The target is a FeoA family protein from Tepidibacter.

Target sequence: MQTTLKDLDIEKKCIVIGLLNDGISRRRMLDLGIVPGALIEGIRKSPLGEPKLYKIKGALIALRKEETVNILVKIVEK

Starting antibody Fv, numbered sequentially along each chain: VH: QVQLVQSGPEVKKPGASVKVSCKASGYTFDNSGISWVRQAPGQGLEWLGWIYPSVGKTNYAQKFQGRVTMTTDTSTSTASMELRSLRSDDTAVYYCARFGWLYDYETKTDYGFIFDPWGQGTLVTVSS VL: DIQMTQSPVSLSASVGDRVTITCRASQSIGKYLNWYQQKPGRAPKLLIYYASNLQTGGPSRFSGRGSETEFSLTISSLQPEDFATYYCQQDFTRPYTFGQGTKLEIK

Predicted complex (target, then binder):
């Protein structure tokens, strides 16, 4: 199932299939390891629901909706 | 082979709208975006925007915001671009192109986005 | 918006000549620069991506170089089939913009 990282629930995992950011934002996402085939896990969200915390290449990274709506993923069943 | 086949030429009057279609084959339609680019007679290339079918996301060049609408029909692997409130300077060949991310995992290099392949083009003529 | 300026606008050259076309970006775009070839009456065709990478199946006489704001496309030995208009295009940030084109005519 293809969707955006924004829709990844807490404790779920996904595989990156696309990155629609551009400019400096794109450079930052690539530097964080958001590349094709990368595994991302939803860890937790703040009390206001944003930003959300993700595990990417072993690091904990906070991302906002403005960023995660541009990260295309396939949800991992388990 | 990947192909994009566009609808035929159109002749319109100023103020009218035009809808150009682009049927894709030879790849999984949802795995890539579609960009639209136009070329006025004897002129260069101008990007209008893109649509990414898998998530229904669009991005329009500011110049066309409010006048352009891009849609897809995944069941027919077809992208469409509608341009409204036509003017004589909208006379151009309109191209669709597959819009794809090029990443080399072996070298860990982001090569960016490419437009490949392109449709054959659709001439839209706006005259009174 | 990032403006892309090509030079020259047109040129005539003979078969076998070495030809270089330049492209300047109004701000740094790294290596996010593509080159397209367009023959009369046809759609553009991707030739070079990421400043210097030849698209699969492209002739080895074409090469690209540059980064940041200054780029060039070189044809090492011009062939009759290279008669076309060449466009550079940046894909660093939206809107994606093209140079005005360089029309190459073969004598």
């Amino acid at each position: 199932m293809q969707t955006t990282l924004k829709d990844l629930d807490i404790e779920k995992k996904c595989i990156v299939i696309g990155l629609l950011n551009d400019g400096i934002s794109r450079r930052r996402m690539l530097d964080l390891g958001i590349v094709p085939g990368a595994l991302i896990e939803g860890i937790r969200k703040s009390p206001l629901g944003e930003p959300k915390l993700y595990k990417i290449k072993g690091a904990l990274i906070a991302l906002r909706k403005e960023e995660t709506v541009n990260i295309l993923v396939k949800i991992v069943e388990k | 082979q990947v192909q994009l086949v566009q609808s035929g030429p159109e002749v319109k009057k100023p103020g009218a709208s035009v809808k150009v279609s682009c049927k894709a084959s030879g790849y999984t339609f949802d795995n890539s975006g579609i960009s639209w680019v136009r070329q006025a007679p004897g002129q260069g290339l101008e990007w209008l925007g893109w649509i990414y079918p898998s998530v229904g996301k669009t991005n329009y060049a500011q110049k066309f915001q409010g006048r352009v609408t891009m849609t897809t029909d995944t069941s027919t692997s077809t992208a469409s671009m509608e341009l409204r409130s036509l003017r004589s300077d909208d006379t151009a060949v309109y191209y669709c192109a597959r819009f794809g991310w090029l990443y080399d995992y072996e070298t860990k290099t982001d090569y960016g986005f490419i437009f490949d392949p392109w449709g054959q083009g659709t001439l839209v003529t706006v005259s009174s | 918006d990032i403006q892309m300026t090509q030079s020259p606008v047109s040129l005539s050259a003979s078969v076998g000549d070495r030809v270089t076309i330049t492209c300047r970006a109004s701000q740094s775009i790294g290596k996010y620069l593509n080159w397209y070839q367009q023959k009369p009456g046809r759609a553009p065709k991707l030739l070079i991506y990421y400043a210097s990478n030849l698209q699969t199946g492209g002739p080895s006489r074409f090469s690209g170089r540059g980064s940041e704001t200054e780029f060039s496309l070189t044809i090492s030995s011009l062939q009759p089939e290279d008669f076309a208009t060449y466009y550079c295009q940046q894909d660093f940030t939206r809107p994606y913009t093209f140079g005005q084109g360089t029309k190459l005519e073969i004598k």

The structures and binding effects here are predictions from modelled interfaces, not measurements.

## Step 1: H:W50K and H:Y103L

Predicted affinity for the H:W50K, H:Y103L variant goes down, so the starting design stays. (H: and L: mark the antibody's heavy and light chains; unprefixed residues are the target's.) H:Trp50 in CDR-H2 rests against Leu20, which lysine only grazes. In CDR-H3, H:Tyr103 covers Val35 and Pro36, while leucine reaches just the proline. Losing aromatic cover over nonpolar residues is a plausible cost, though either substitution could be responsible.

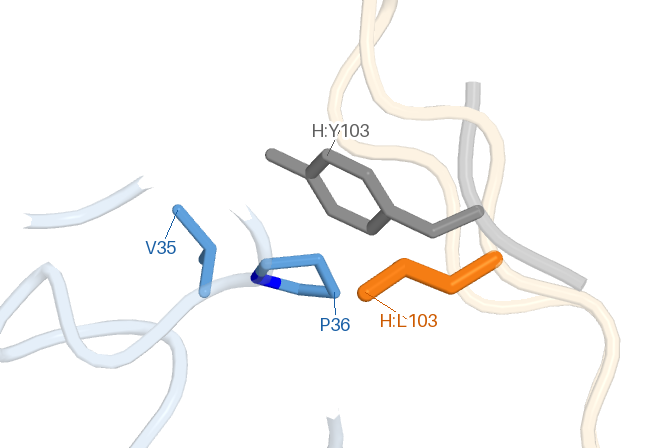
H:Y103L beside Val35 and Pro36, with the old side chain gray, the new one orange and target residues blue. Dashes in these pictures mark polar contacts in a single prediction; a bond that most other predictions lack is treated as absent in the text.

## Step 2: H:D30T, H:Y105R and H:Y111K

I'd call H:D30T with H:Y105R and H:Y111K a predicted winner for binding, and all three carry forward. H:Arg105 lies against Pro36, which the tyrosine hardly reached; arginine's long stem can supply such packing. H:Thr30 only brushes Gln2, as the aspartate did, and H:111 has no stable contact either way. The set also adds positive charge, so the proline contact is only one possible explanation.

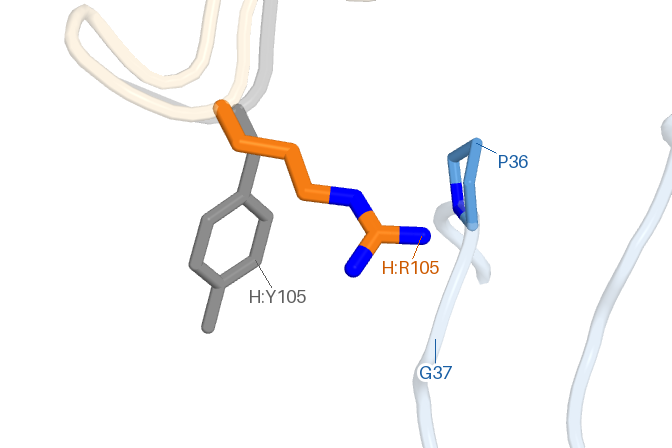
H:Y105R near Pro36 and Gly37.

## Step 3: H:Y52R and L:F92M

With H:Y52R and L:F92M, modelled binding suffers, and neither is kept. H:Tyr52 spans Leu20 and Leu72, but arginine holds only Leu72 and brings a charge to a greasy patch. In CDR-L3, L:Phe92 sits against Gly23 and shares a backbone hydrogen bond with it, whereas methionine makes only glancing contact. Both sites lose something, so this pair alone cannot assign the cost.

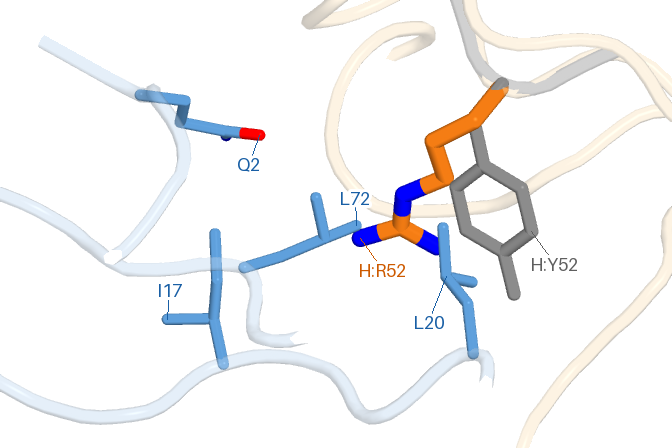
H:Y52R with Gln2, Ile17, Leu20 and Leu72.

## Step 4: H:V55R, H:Y103P and H:D110F

If H:V55R, H:Y103P and H:D110F are made, binding is predicted to be poorer, so they are dropped. H:Arg55 trades valine's packing against Thr3, Thr4 and Leu72 for a hydrogen bond to Thr3 and a salt bridge to Asp7. H:Pro103 keeps Pro36 but loses Val35. H:Phe110 gives up the salt bridge to Arg26 and spreads over Val16 through Leu19, Leu30, Val35 and Pro36. The pose shifts, pulling H:Trp101 off Arg26 and Leu30. The new hydrophobic contacts apparently don't repay what is displaced.

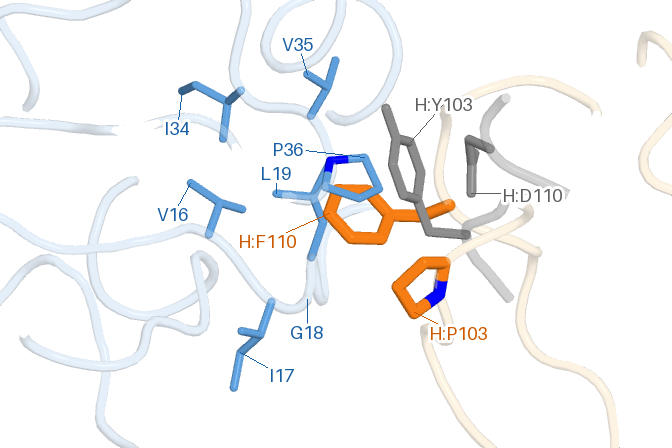
H:D110F and H:Y103P near Val16 through Leu19 and Ile34 through Pro36, with the old binder laid onto the new pose.

## Step 5: H:W50E and L:R94L

Predicted affinity falls with H:W50E and L:R94L, and the pair is discarded. Glutamate at H:50 abandons Leu20, and H:Tyr52 slips off Leu72. L:Arg94 holds Asp22 through packing, a salt bridge and a backbone hydrogen bond, while leucine scarcely meets it. Both charged replacements of H:Trp50 come with a decline, which suggests Leu20 prefers a nonpolar partner, though neither is tested alone.

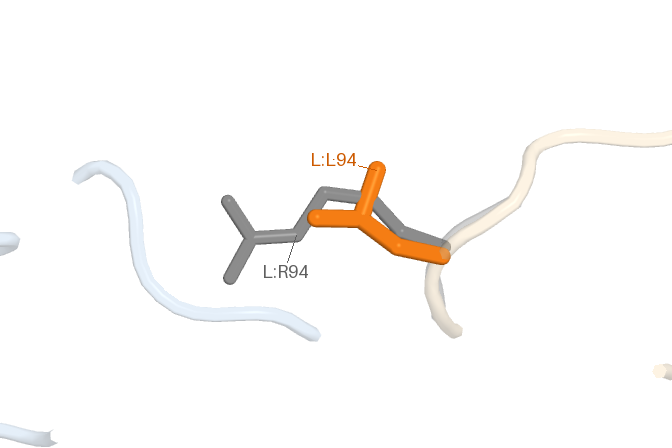
L:R94L, with the old binder laid onto the new pose and no target residue close enough to draw.

## Step 6: H:K57R and L:F92M

I'd call H:K57R with L:F92M neutral for predicted binding, so the best design so far stands. H:Arg57 keeps lysine's contact with Leu20 and adds hydrogen bonds to Asn70 and the Val69 backbone. L:Met92 again loses the hold on Gly23. These effects may cancel, or both may be small, in which case H:Y52R is the likelier problem in step 3.

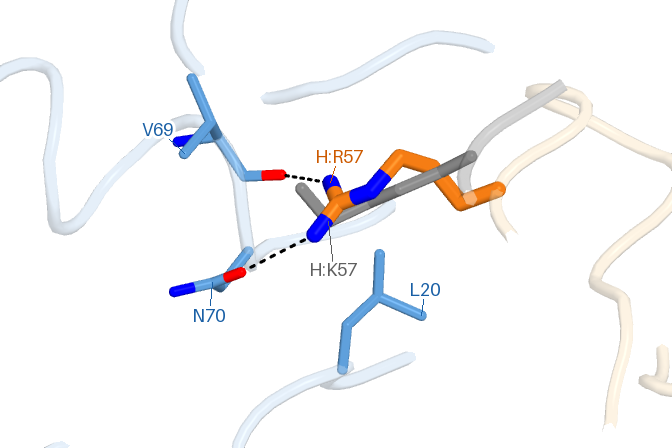
H:K57R with Leu20, Val69 and Asn70.

## Step 7: H:F113Y and L:D91T

With H:F113Y and L:D91T, computed binding improves, and both join the best design so far. H:Tyr113 preserves phenylalanine's packing against Arg26, and its added hydroxyl allows hydrogen bonds to Arg26 and the backbone of Leu19 and Asn21. L:91 has no lasting target contact before or after, but nearby L:Tyr96 now packs against Asp22 and hydrogen bonds to it. H:Lys57 also reaches Asn70. The hydroxyl may help, and so may removing an acid from the loop facing Asp22.

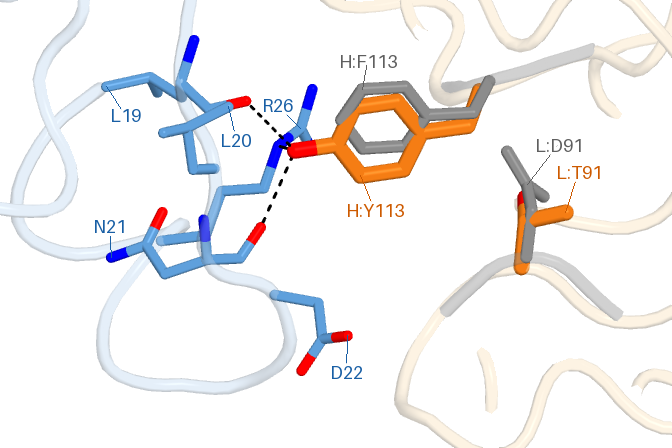
H:F113Y and L:D91T with Leu19 through Asp22 and Arg26.

## Step 8: H:N31K and H:Y52D

If H:N31K and H:Y52D are made, expected binding is weaker, so neither stays. Lysine loses the hydrogen bond from H:Asn31, in CDR-H1, to Gln2. H:Asp52 still meets Leu20 but no longer Leu72, and the H:Lys57 bond to Asn70 disappears. As with arginine, a charged residue at H:52 seems a poor substitute for a ring that covers both leucines.

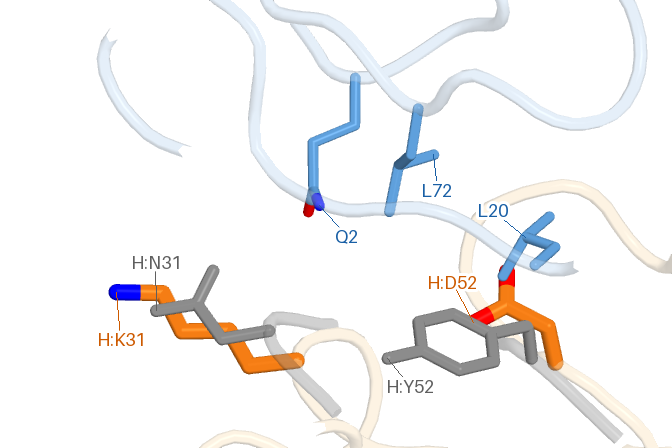
H:Y52D and H:N31K with Gln2, Leu20 and Leu72.

## Step 9: H:K57F and L:T93R

Predicted affinity for the H:K57F, L:T93R variant stays about the same, and it is not adopted. H:Phe57 keeps Leu20 and exchanges the Asn70 hydrogen bond for packing against Thr4. L:Arg93 loses threonine's hydrogen bond to Asp22 and forms no salt bridge in return, so opposite charge nearby doesn't guarantee a pairing. H:Ser54 also loses its bond to Gln2, while H:Trp101 gains Val35.

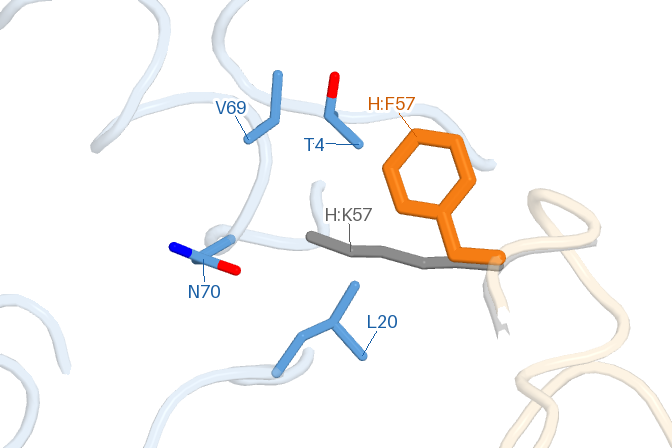
H:K57F with Thr4, Leu20, Val69 and Asn70.

## Step 10: H:S54A and H:D110T

I'd call H:S54A with H:D110T a predicted loser for binding, and it goes no further. H:Ala54 still touches Gln2 but lacks serine's hydrogen bond. H:Thr110 keeps Leu30 but cannot replace aspartate's salt bridge to Arg26, and H:Trp101 loses that arginine too. Since the serine's bond vanishes in step 9 without a net penalty, I suspect the salt bridge matters more.

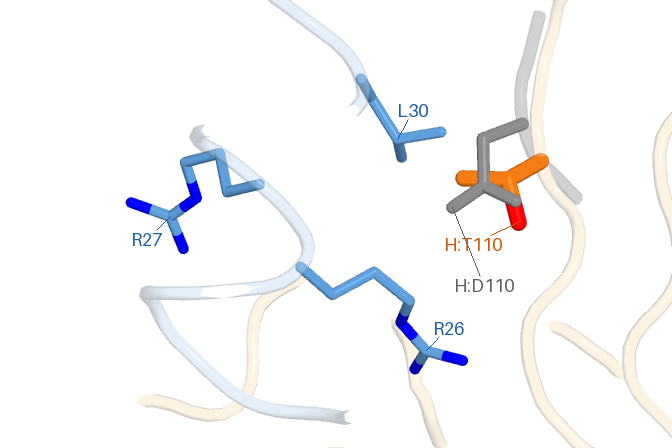
H:D110T with Arg26, Arg27 and Leu30.

## Step 11: H:Y52R and H:D110G

With H:Y52R and H:D110G, predicted binding suffers badly, and both are rejected. The variant has no reliable modelled placement, so its contacts can't be read. It removes the ring over Leu20 and Leu72 along with the acid that pairs with Arg26 and touches Leu30. Weakening two separate anchors at once could account for so large a drop.

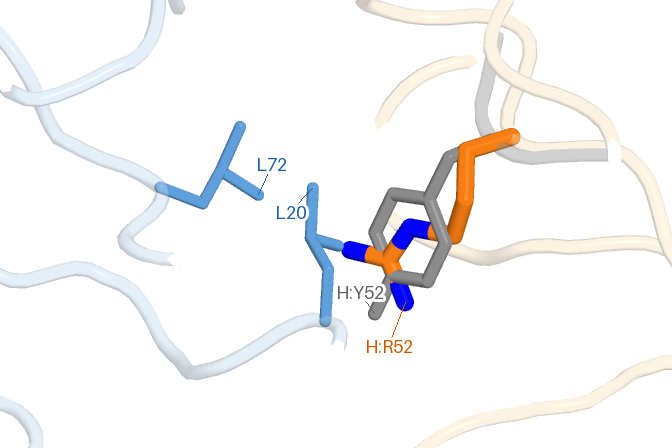
H:Y52R with Leu20 and Leu72.

## Step 12: H:G100R and L:N53T

If H:G100R and L:N53T are made, binding is predicted to be better, and this becomes the best design so far. Neither site, in CDR-H3 and CDR-L2 respectively, contacts the target consistently before or after. H:Val55 gains packing against Thr4, but H:Lys57 loses its bond to Asn70, and H:Tyr113 those to Leu19 and Arg26. The contacts don't explain the gain; an effect on loop shape is only a guess.

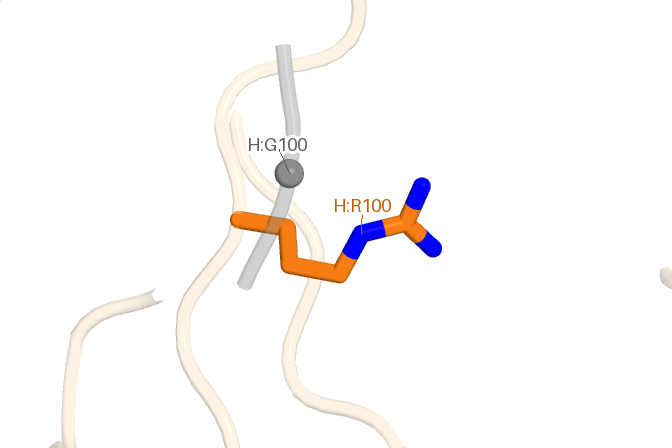
H:G100R, with no target residue close enough to draw.

## Step 13: H:K57I and H:W101H

Predicted affinity goes down with H:K57I and H:W101H, so they are left out. H:57 is marginal as either lysine or isoleucine. H:Trp101 covers Gly18, Leu19, Arg26, Leu30 and Pro36, and the smaller histidine gives up Leu30 and Pro36. It adds hydrogen bonds to Arg26 and the Leu19 backbone, as does H:Tyr113, but these apparently can't replace the indole's broad nonpolar surface.

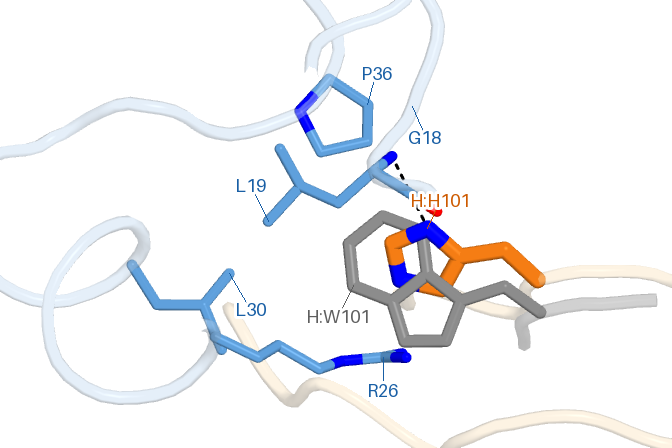
H:W101H with Gly18, Leu19, Arg26, Leu30 and Pro36.

## Step 14: L:R94K and L:Y96N

I'd call L:R94K with L:Y96N a heavy loser for predicted binding, and neither is retained. L:Lys94 preserves arginine's salt bridge and backbone hydrogen bond to Asp22. The shorter L:Asn96 loses both tyrosine's hydrogen bond and its packing there. That makes the tyrosine the main suspect, although heavy-chain contacts with Thr4, Arg26 and Pro36 also slip.

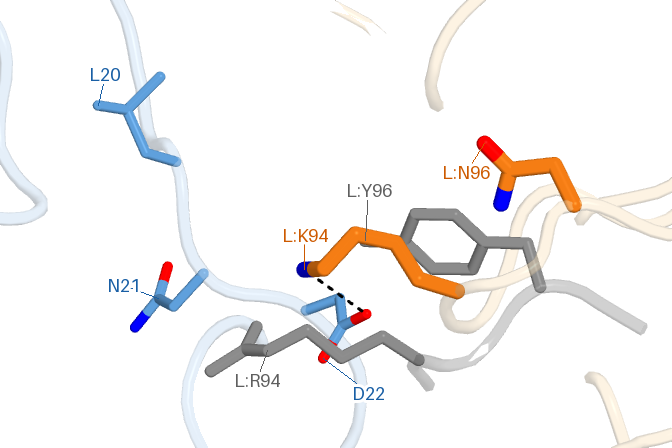
L:R94K and L:Y96N with Leu20, Asn21 and Asp22.

## Step 15: H:Y113L, L:Y32R and L:R94S

With H:Y113L, L:Y32R and L:R94S, modelled binding is essentially unaffected, and the best design so far is kept. H:Leu113 loses the hydrogen bonds to the Leu20 and Asn21 backbone. L:Arg32 replaces a barely engaged CDR-L1 tyrosine and puts like charge near Arg27. L:Ser94 drops the Asp22 salt bridge but keeps the backbone bond. H:Trp101 shifts toward Leu20, H:Tyr103 gains Leu30 and H:Lys57 regains Asn70, perhaps compensating. Neither H:Tyr113 nor that salt bridge looks indispensable.

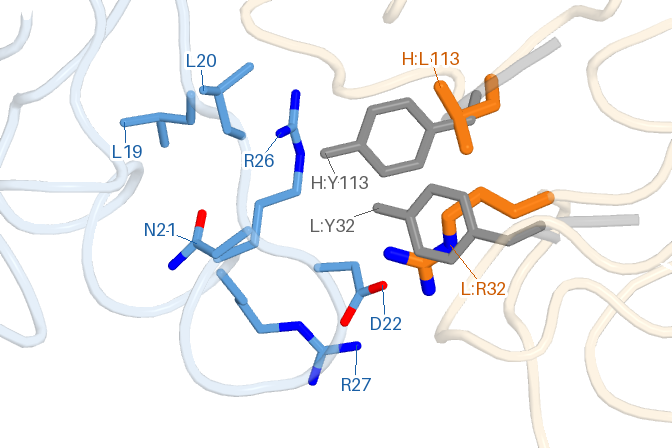
H:Y113L and L:Y32R with Leu19 through Asp22, Arg26 and Arg27.

## What the target wants

The best design overall comes from step 12 and carries H:D30T, H:G100R, H:Y105R, H:Y111K, H:F113Y, L:N53T and L:D91T. Its predicted binding is far better than the starting design's, with a confidently modelled interface.

Final sequence: VH: QVQLVQSGPEVKKPGASVKVSCKASGYTFTNSGISWVRQAPGQGLEWLGWIYPSVGKTNYAQKFQGRVTMTTDTSTSTASMELRSLRSDDTAVYYCARFRWLYDRETKTDKGYIFDPWGQGTLVTVSS VL: DIQMTQSPVSLSASVGDRVTITCRASQSIGKYLNWYQQKPGRAPKLLIYYASTLQTGGPSRFSGRGSETEFSLTISSLQPEDFATYYCQQTFTRPYTFGQGTKLEIK

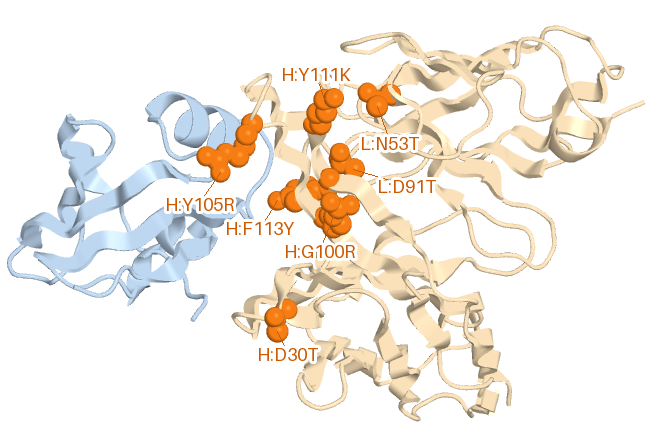
The whole final complex, with the target pale blue, the binder pale orange and side chains that differ from the start as orange spheres.

Every step combines substitutions, so preferences at single positions are inferences. The predictions favor aromatic cover over the target's nonpolar surface: H:Trp50 and H:Tyr52 at Leu20 and Leu72, H:Trp101 from Gly18 and Leu19 across to Leu30 and Pro36, and H:Tyr103 at Val35 and Pro36. H:Val55 and H:Arg105 add packing at the edges.

Among the polar contacts, they favor an acid at H:110 for Arg26, and a tyrosine at L:96 plus a backbone hydrogen bond from L:94 for Asp22. H:Asn31 and H:Ser54 bond to Gln2, though their importance is less clear. Tyrosine at H:113 suits the backbone around Asn21 but seems replaceable, and H:57 appears tolerant.

The predictions argue against charged residues at H:50 or H:52, smaller side chains at H:101, H:103 or L:96, and removing the acid at H:110. They also discourage judging by added contacts alone, since the improving steps preserve the central anchors and mostly change residues with little direct hold on the target.